# Shaping a Nanobody Interface Against a Rothia PqqD Family Protein

The target is a small PqqD family protein from an unclassified Rothia bacterium. The site is largely helical, bordered by loops, and mixes hydrophobic side chains with polar and acidic ones. All structures and outcomes described here come from computational prediction, and none has been measured.

Target sequence: MLYSRHRASAFTLRSDVESTENFETDCLYIANLETSVISIIDGVGIAIWNLLEEPIEDIDLIAAVAQIFGETSEVVAEGTLTFLEHLQESGFVEIQ

Starting nanobody sequence: EVQLVESGGGLVQAGGSLRLSCVASGIDVRKAYLAWYRQPPGNERDWVATIMFGSTNYADSVKGRFTVSRDNAKNTLYLQMNSLEPEDTATYYCWDYSRRIWGQGTLVTVSS

In silico complex, binder last:
């Protein structure tokens, strides 16, 4: 399935707000400006959000996450898809 | 406009070393999720290494011989290649995961 960021999503990194370079322990603030739902994500979730900058197929997203974190696609697939479903249910991503 | 420009390829003897550069523009290499790939003559592109802030991962075929690093001041990604083998002969590409763009590539030829 092809996933993309919801068009009403806004986001910022804590490191950008605080003008720091603490990228390893960073978090991402995301908001849907139509619903006012706000979430804070960190770790692998930041990478997933970055990979959604352009629309991407779930299988390609899983493969990218696996390479980035030094795991197999098999190891990361369930967690990645579960996180995408949570983002979709919260109004931050769409299935095209 | 986002661009990735590779350089530093050339002819090197087996057992030798070479450092490749990937100069980025339009993105910040400190925050970017970047990779090196290589394409041996007549073959598909193969993943070589990935760098995320705080972490690097390598293909088994290059572990212990290749090292990825960044120079934030120059907005540049490096690939240090040591103990080169003829099987390392390929065009080497820089890849941005988020924007899914390639550089133009730089050719490395390893002779025996």
């Amino acid at each position: 399935m092809l996933y993309s960021r919801h068009r009403a999503s806004a986001f910022t990194l804590r490191s950008d707000v605080e003008s720091t370079e603490n990228f390893e322990t960073d978090c991402l603030y995301i908001a849907n400006l139509e619903t006012s739902v706000i979430s804070i994500i960190d770790g692998v979730g930041i990478a997933i959000w970055n990979l959604l900058e352009e629309p991407i197929e779930d299988i390609d997203l899983i493969a990218a996450v696996a390479q980035i974190f030094g795991e197999t696609s098999e190891v990361v697939a369930e967690g990645t898809l579960t996180f995408l479903e949570h983002l979709q249910e919260s109004g931050f991503v769409e299935i095209q | 406009e986002v661009q990735l420009v590779e350089s530093g390829g050339g002819l090197v003897q087996a057992g030798g070393s070479l450092r490749l550069s990937c100069v980025a523009s339009g993105i910040d290499v400190r925050k970017a999720y970047l990779a090196w790939y290589r394409q041996p003559p007549g073959n598909e592109r193969d993943w070589v290494a990935t760098i995320m802030f705080g972490s690097t991962n390598y293909a088994d075929s290059v572990k212990g011989r290749f090292t990825v690093s960044r120079d934030n001041a120059k907005n540049t990604l490096y690939l240090q290649m040591n103990s080169l083998e003829p099987e390392d002969t390929a065009t080497y590409y820089c890849w941005d995961y988020s924007r899914r763009i390639w550089g133009q590539g730089t050719l490395v030829t390893v002779s025996s």

The binder is a 112-residue nanobody, numbered sequentially rather than by an antibody scheme. At the start, its three binding loops, CDR1, CDR2 and CDR3, converge on target Ile68, while its framework meets target Gln67. CDR1 and CDR2 also reach target Phe23, and CDR3 runs beside the target stretch from Asn50 to Ile56. Each trial makes one mutation in the parent, the best design so far, and is judged against it.

## CDR1 and CDR2 against target Phe23 and Ile68

Trial 1 alters the binder by F53Y, and its predicted grip on the target tightens. This CDR2 ring rests against target Phe23 both before and after gaining a hydroxyl. Elsewhere, binder Tyr33 acquires a hydrogen bond to the backbone of target Ala47. Tyrosine may suit this spot by preserving aromatic packing while offering a polar tip to an acidic loop. The mutation is carried forward.

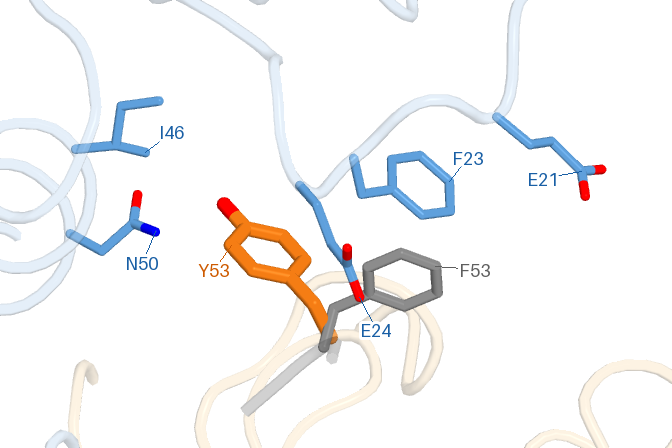
F53Y near target Glu21, Phe23 and Ile46, with the old side chain in gray, the new one in orange and target residues in blue. Throughout, dashed lines are the polar contacts of just the one model drawn; the text goes by what most predictions agree on, which may be fewer bonds.

In trial 2, Y33P moves modelled binding upward. In CDR1, Tyr33 lies against target Ala47, Asn50 and Ile68, hydrogen bonding to Asn50 and the Ala47 backbone. Proline retains only the packing with Asn50 and Ile68. However, binder Met52 shifts from target Phe69 to Ile46 and Ala47, and binder Lys31 gains a hydrogen bond to target Ser15. A compact, rigid residue may let its neighbors settle more closely, although binder Arg99 loses its salt bridge to target Glu53. The parent now carries F53Y/Y33P.

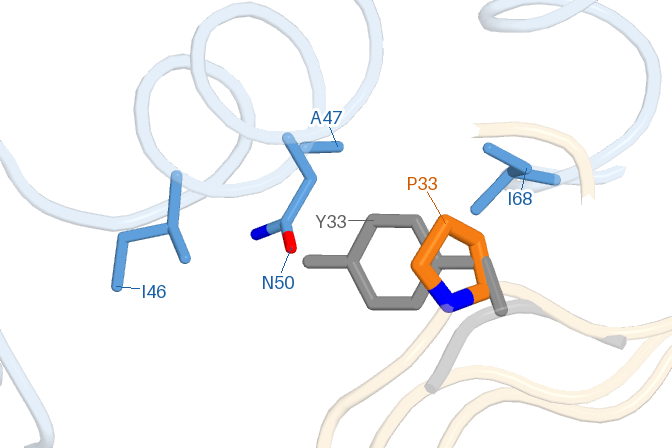
Y33P beside target Ile46, Ala47, Asn50 and Ile68.

Trial 3, R30Y, is predicted to be strongly affinity-reducing. Either side chain at this CDR1 position contacts target Phe23, but with tyrosine present, binder Lys31 loses target Ser15 and Phe23, and binder Tyr97 loses target Leu51. The broad ring may displace its neighbor where a flexible arginine does not.

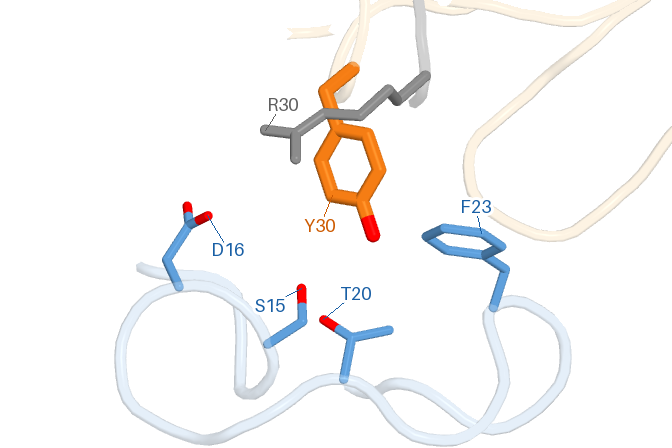
R30Y with target Ser15, Asp16 and Phe23.

## CDR3 and CDR1 along the target helices

In trial 4, Y97F is a probable impairment to computed binding. Tyr97 of CDR3 sits among target Leu51, Ala64, Gln67 and Ile68 and hydrogen bonds to Gln67. Phenylalanine keeps only the packing against Gln67 and Ile68, and binder Tyr37 loses its own bond to Gln67. The hydroxyl appears to hold the ring in place along the helix, and the parent keeps tyrosine.

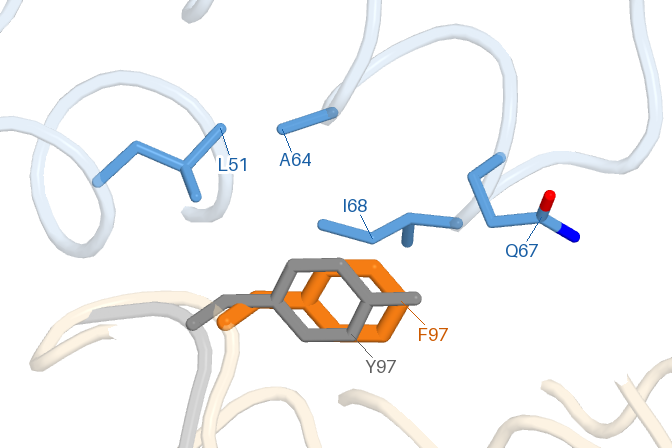
Y97F among target Leu51, Ala64, Gln67 and Ile68.

Given K31D in trial 5, predicted binding drops. Binder Lys31 uses its whole length, laying its hydrocarbon stem against target Leu13 and Phe23 while forming a hydrogen bond to Ser15 and a salt bridge to Asp16. Aspartate retains Leu13 and adds a backbone hydrogen bond to target Asn50, but loses the rest. Its short reach and negative charge probably both count against it, even though binder Arg30 takes over the salt bridge.

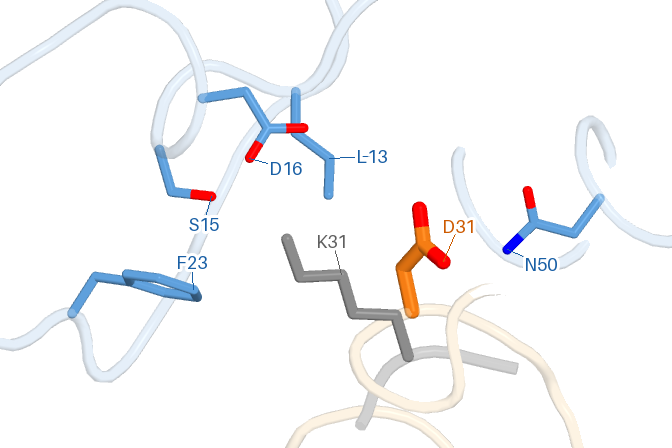
K31D near target Leu13, Ser15, Asp16 and Phe23.

Trial 6 introduces S98N, and the modelled grip loosens. In CDR3, Ser98 hydrogen bonds to the backbone of target Asn50 and touches Glu53. Asparagine simply rests against Asn50, while binder Pro33 loses that residue and binder Met52 loses target Ile46. These wider changes suggest that there is little room for a longer side chain.

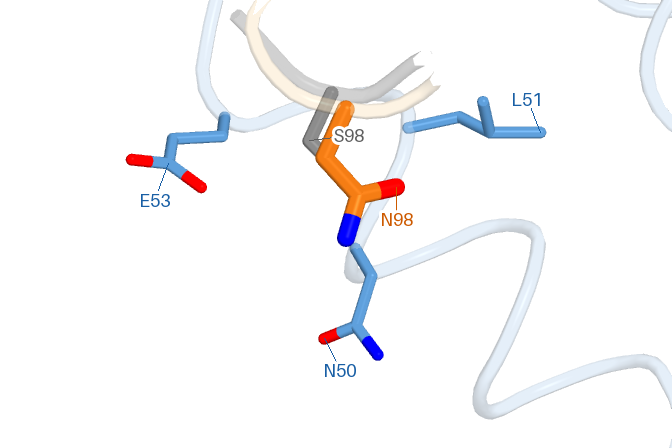
S98N beside target Asn50, Leu51 and Glu53.

## Polar contacts of CDR2 and CDR1

After S55G in trial 7, computed binding moves sharply downward. Ser55 of CDR2 hydrogen bonds to the backbone of target Ile68, near the end of a helix, whereas glycine makes no lasting contact. Binder Asn57 also comes away from target Gly70. Carbonyls exposed at a helix end are good partners for a hydroxyl, so the lost bond and a more flexible loop are both plausible causes.

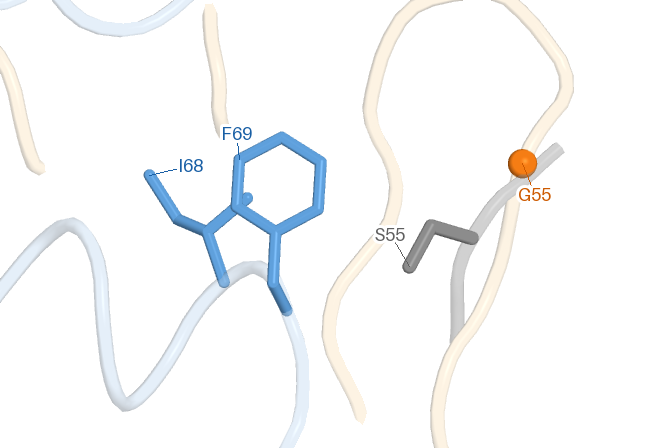
S55G next to target Ile68 and Phe69.

Trial 8, K31G, is affinity-reducing in the prediction. Without a side chain, binder position 31 gives up target Leu13, Ser15, Asp16 and Phe23, and makes only a backbone hydrogen bond to target Asn50. Since neutral glycine and acidic aspartate both fall short, the absence of lysine is a likelier common cause than charge repulsion.

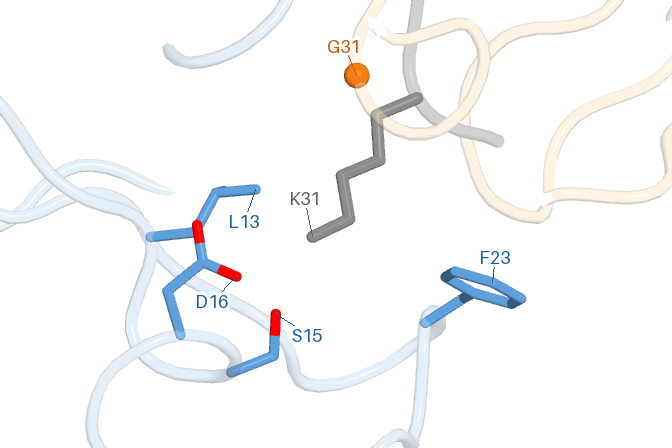
K31G with target Leu13, Ser15, Asp16 and Phe23.

In trial 9, Y53A is expected to impair binding severely. In the current parent, binder Tyr53 lies against target Phe23 and Asp26 and hydrogen bonds to Asp26. Alanine is too short to hold either, and binder Asn57 and Ser98 also lose packing contacts. The tyrosine seems to brace CDR2 against this target loop.

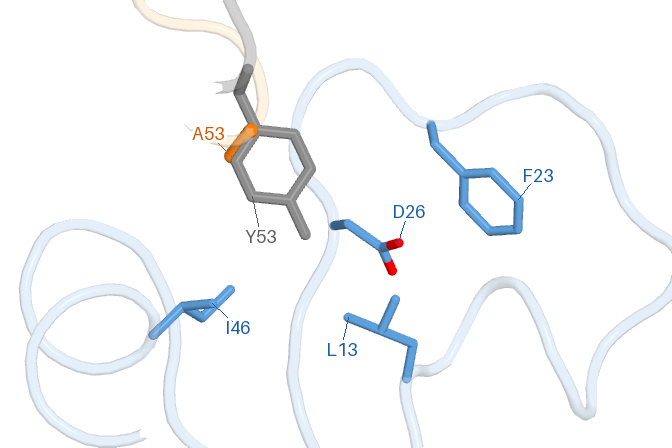
Y53A near target Leu13, Phe23, Asp26 and Ile46.

## The base of CDR2 at target Ile68

With T50P in trial 10, predicted binding drops steeply. Binder Thr50 rests on target Ile68, but the proline variant cannot be placed reliably on the target, so its contacts are unknown. Proline lacks a backbone amide hydrogen and may distort the strand leading into the loop.

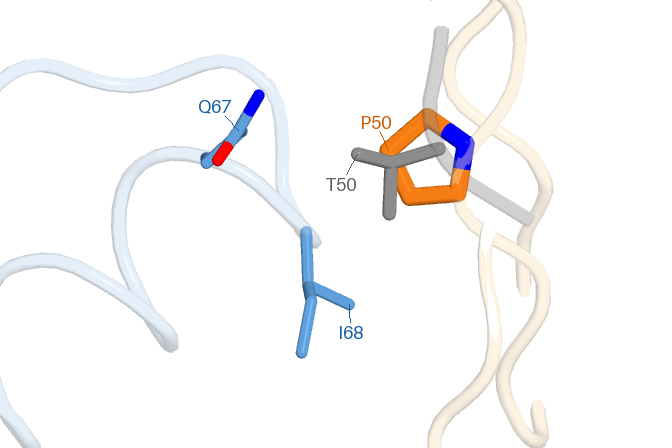
T50P beside target Gln67 and Ile68.

Trial 11 alters the same position by T50I, and the computed grip loosens greatly. Again, no trustworthy arrangement of the complex emerges. Isoleucine is branched like threonine and might seem a natural partner for target Ile68, but it is larger and has no hydroxyl. Together, these substitutions suggest a need for threonine's particular size or polarity.

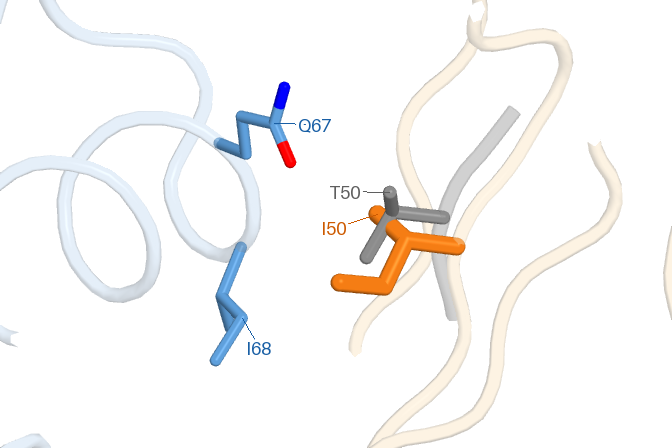
T50I beside target Gln67 and Ile68.

## Binder arginines facing the target loops

Modelled binding after R30V, in trial 12, moves neither clearly up nor down. Valine contacts target Phe23 as binder Arg30 does, and the other contacts are undisturbed. A positive charge therefore seems unnecessary here, provided some aliphatic surface meets the ring. With no clear gain, the parent keeps arginine.

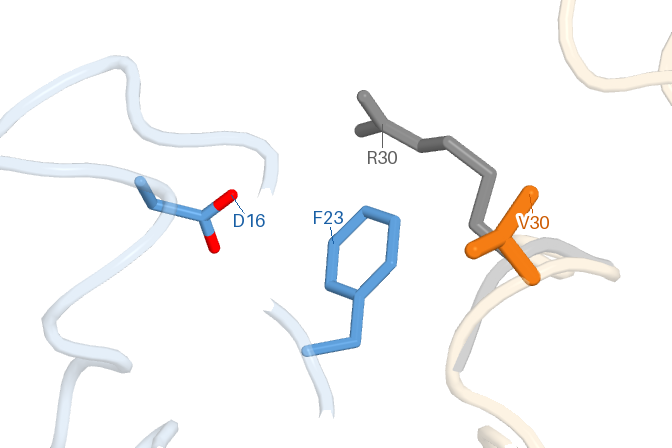
R30V near target Asp16 and Phe23.

Trial 13, R30D, is computed to reduce affinity substantially. Aspartate makes no consistent target contact, binder Lys31 loses target Ser15 and Phe23, and binder Tyr53 loses its bond to target Asp26. Because valine is tolerated, shortness alone is an unlikely explanation. A carboxylate is probably a poor neighbor for both the ring of target Phe23 and the nearby Asp16.

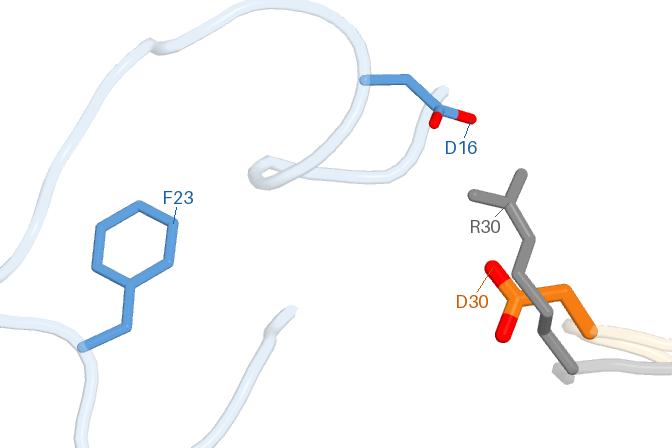
R30D near target Asp16 and Phe23.

In trial 14, R100D is a probable major impairment to modelled binding. Arg100 of CDR3 hydrogen bonds to the backbone of target Pro55 and lies along Ile56. The variant's placement is too uncertain for its contacts to be read. Aspartate plausibly lacks the reach and donor groups needed, and it would bring negative charge toward target Glu54.

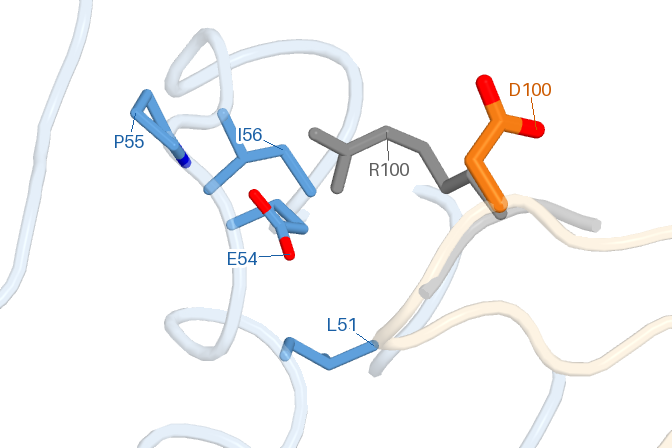
R100D laid onto the parent's pose, with target Glu54, Pro55 and Ile56.

## CDR2 across the helices and neighboring loops

Given N57S in trial 15, expected binding drops. Binder Asn57 hydrogen bonds to the backbone of target Ile68 and sits against Gly70, while serine only grazes Ile68. Both side chains can donate a hydrogen bond, so the difference is probably one of reach.

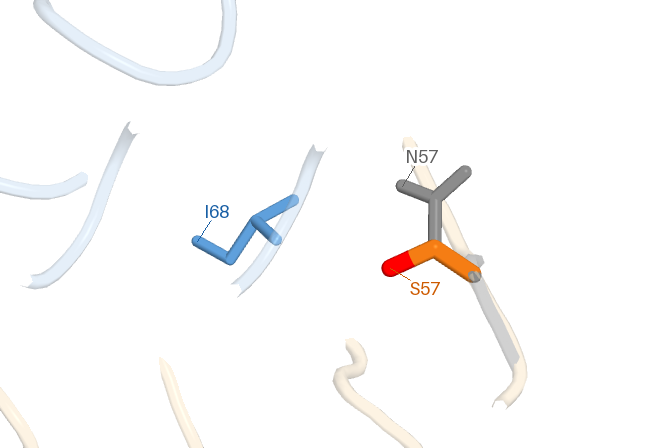
N57S at target Ile68, with the parent laid onto the variant's pose.

Trial 16 introduces M52F, and the predicted grip tightens. Binder Met52 covers target Ile46, Ala47 and Ile68. Phenylalanine preserves all of this and extends to target Phe69. A broad, rigid ring probably fills this hydrophobic patch more completely than a flexible chain. The mutation is kept, making the parent F53Y/Y33P/M52F.

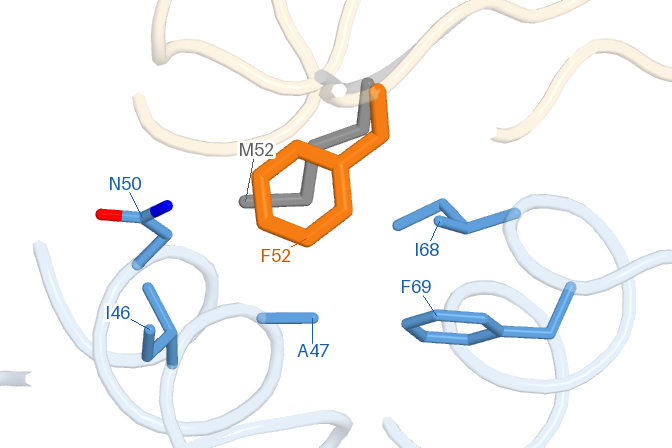
M52F among target Ile46, Ala47, Ile68 and Phe69.

In trial 17, Y53M moves computed binding downward. In this parent, binder Tyr53 touches target Asp26 and hydrogen bonds to it. Methionine instead lies against target Leu13, Phe23 and Ile46, while binder Lys31 and Ser55 lose their bonds to target Ser15 and Ile68, respectively. The new hydrophobic packing apparently does not repay the polar losses. Phenylalanine, alanine and methionine all trail tyrosine here, which suggests that a hydroxyl carried on a long, rigid side chain matters.

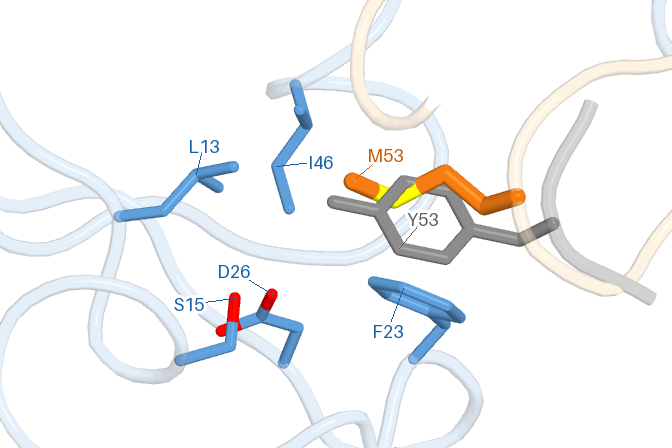
Y53M with target Leu13, Phe23, Asp26 and Ile46.

## CDR3 beside target Asn50

Trial 18, S98T, is predicted to be roughly affinity-neutral. Binder Ser98 now touches target Asn50 as well as bonding to its backbone. Threonine loses the bond but contacts both Asn50 and Glu53, and binder Arg100 gains a hydrogen bond to the backbone of target Glu54. These changes may offset each other, so the serine bond appears replaceable. The parent is unchanged.

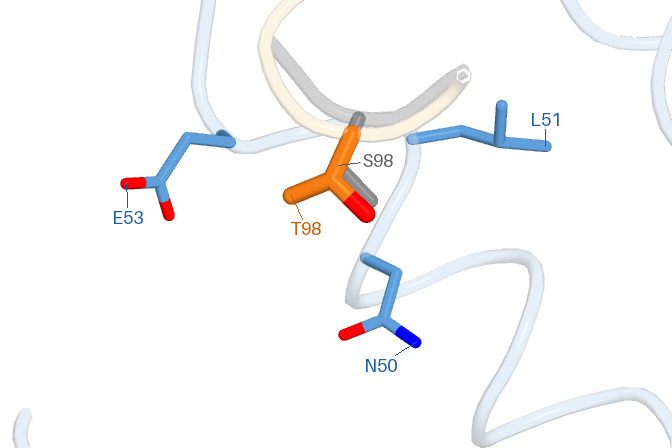
S98T beside target Asn50, Leu51 and Glu53.

In trial 19, S98L is a large predicted impairment. Like threonine, leucine contacts target Asn50 and Glu53 without the backbone bond. Here, however, binder Pro33 separates from target Asn50, and binder Ser55 loses its bond to target Ile68. The worsening from threonine through asparagine to leucine suggests that added bulk pries neighboring contacts apart.

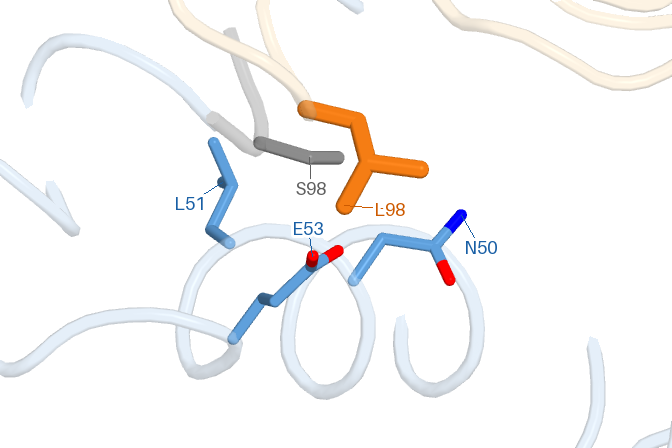
S98L beside target Asn50, Leu51 and Glu53.

## The interface as a whole

The best design is Y33P/M52F/F53Y. It is predicted to bind far better than the starting nanobody, and its interface is modelled with confidence.

Final sequence: EVQLVESGGGLVQAGGSLRLSCVASGIDVRKAPLAWYRQPPGNERDWVATIFYGSTNYADSVKGRFTVSRDNAKNTLYLQMNSLEPEDTATYYCWDYSRRIWGQGTLVTVSS

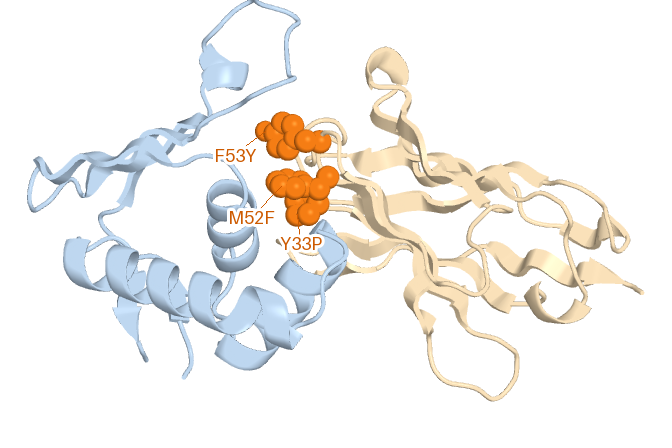
The final complex, with the target in pale blue, the binder in pale orange and the Y33P/M52F/F53Y side chains as orange spheres.

The predictions favor a binder that surrounds target Ile68 with closely fitted side chains: compact Pro33, Thr50, aromatic Phe52 over the hydrophobic patch, and Tyr97 with its hydrogen bond to target Gln67. Around this center they favor polar groups of suitable reach. Binder Ser55 and Asn57 meet the backbone of target Ile68, binder Tyr53 meets target Asp26, binder Lys31 meets target Ser15 and Asp16, and binder Arg100 meets the backbone of target Pro55. Binder position 30 accepts arginine or valine against target Phe23, and position 98 accepts a small serine or threonine.

In the binder, the predictions disfavor aspartate at positions 30, 31 and 100, tyrosine at 30, proline or isoleucine at 50, and bulk at 98. They also disfavor removing the hydroxyl at 53, 55 or 97, or shortening the side chain at 31 or 57. An isolated new contact is a poor guide, since the salt bridge from binder Arg99 to target Glu53 returns in many variants with weaker predicted binding. A mutation is better judged by what it does to the whole interface.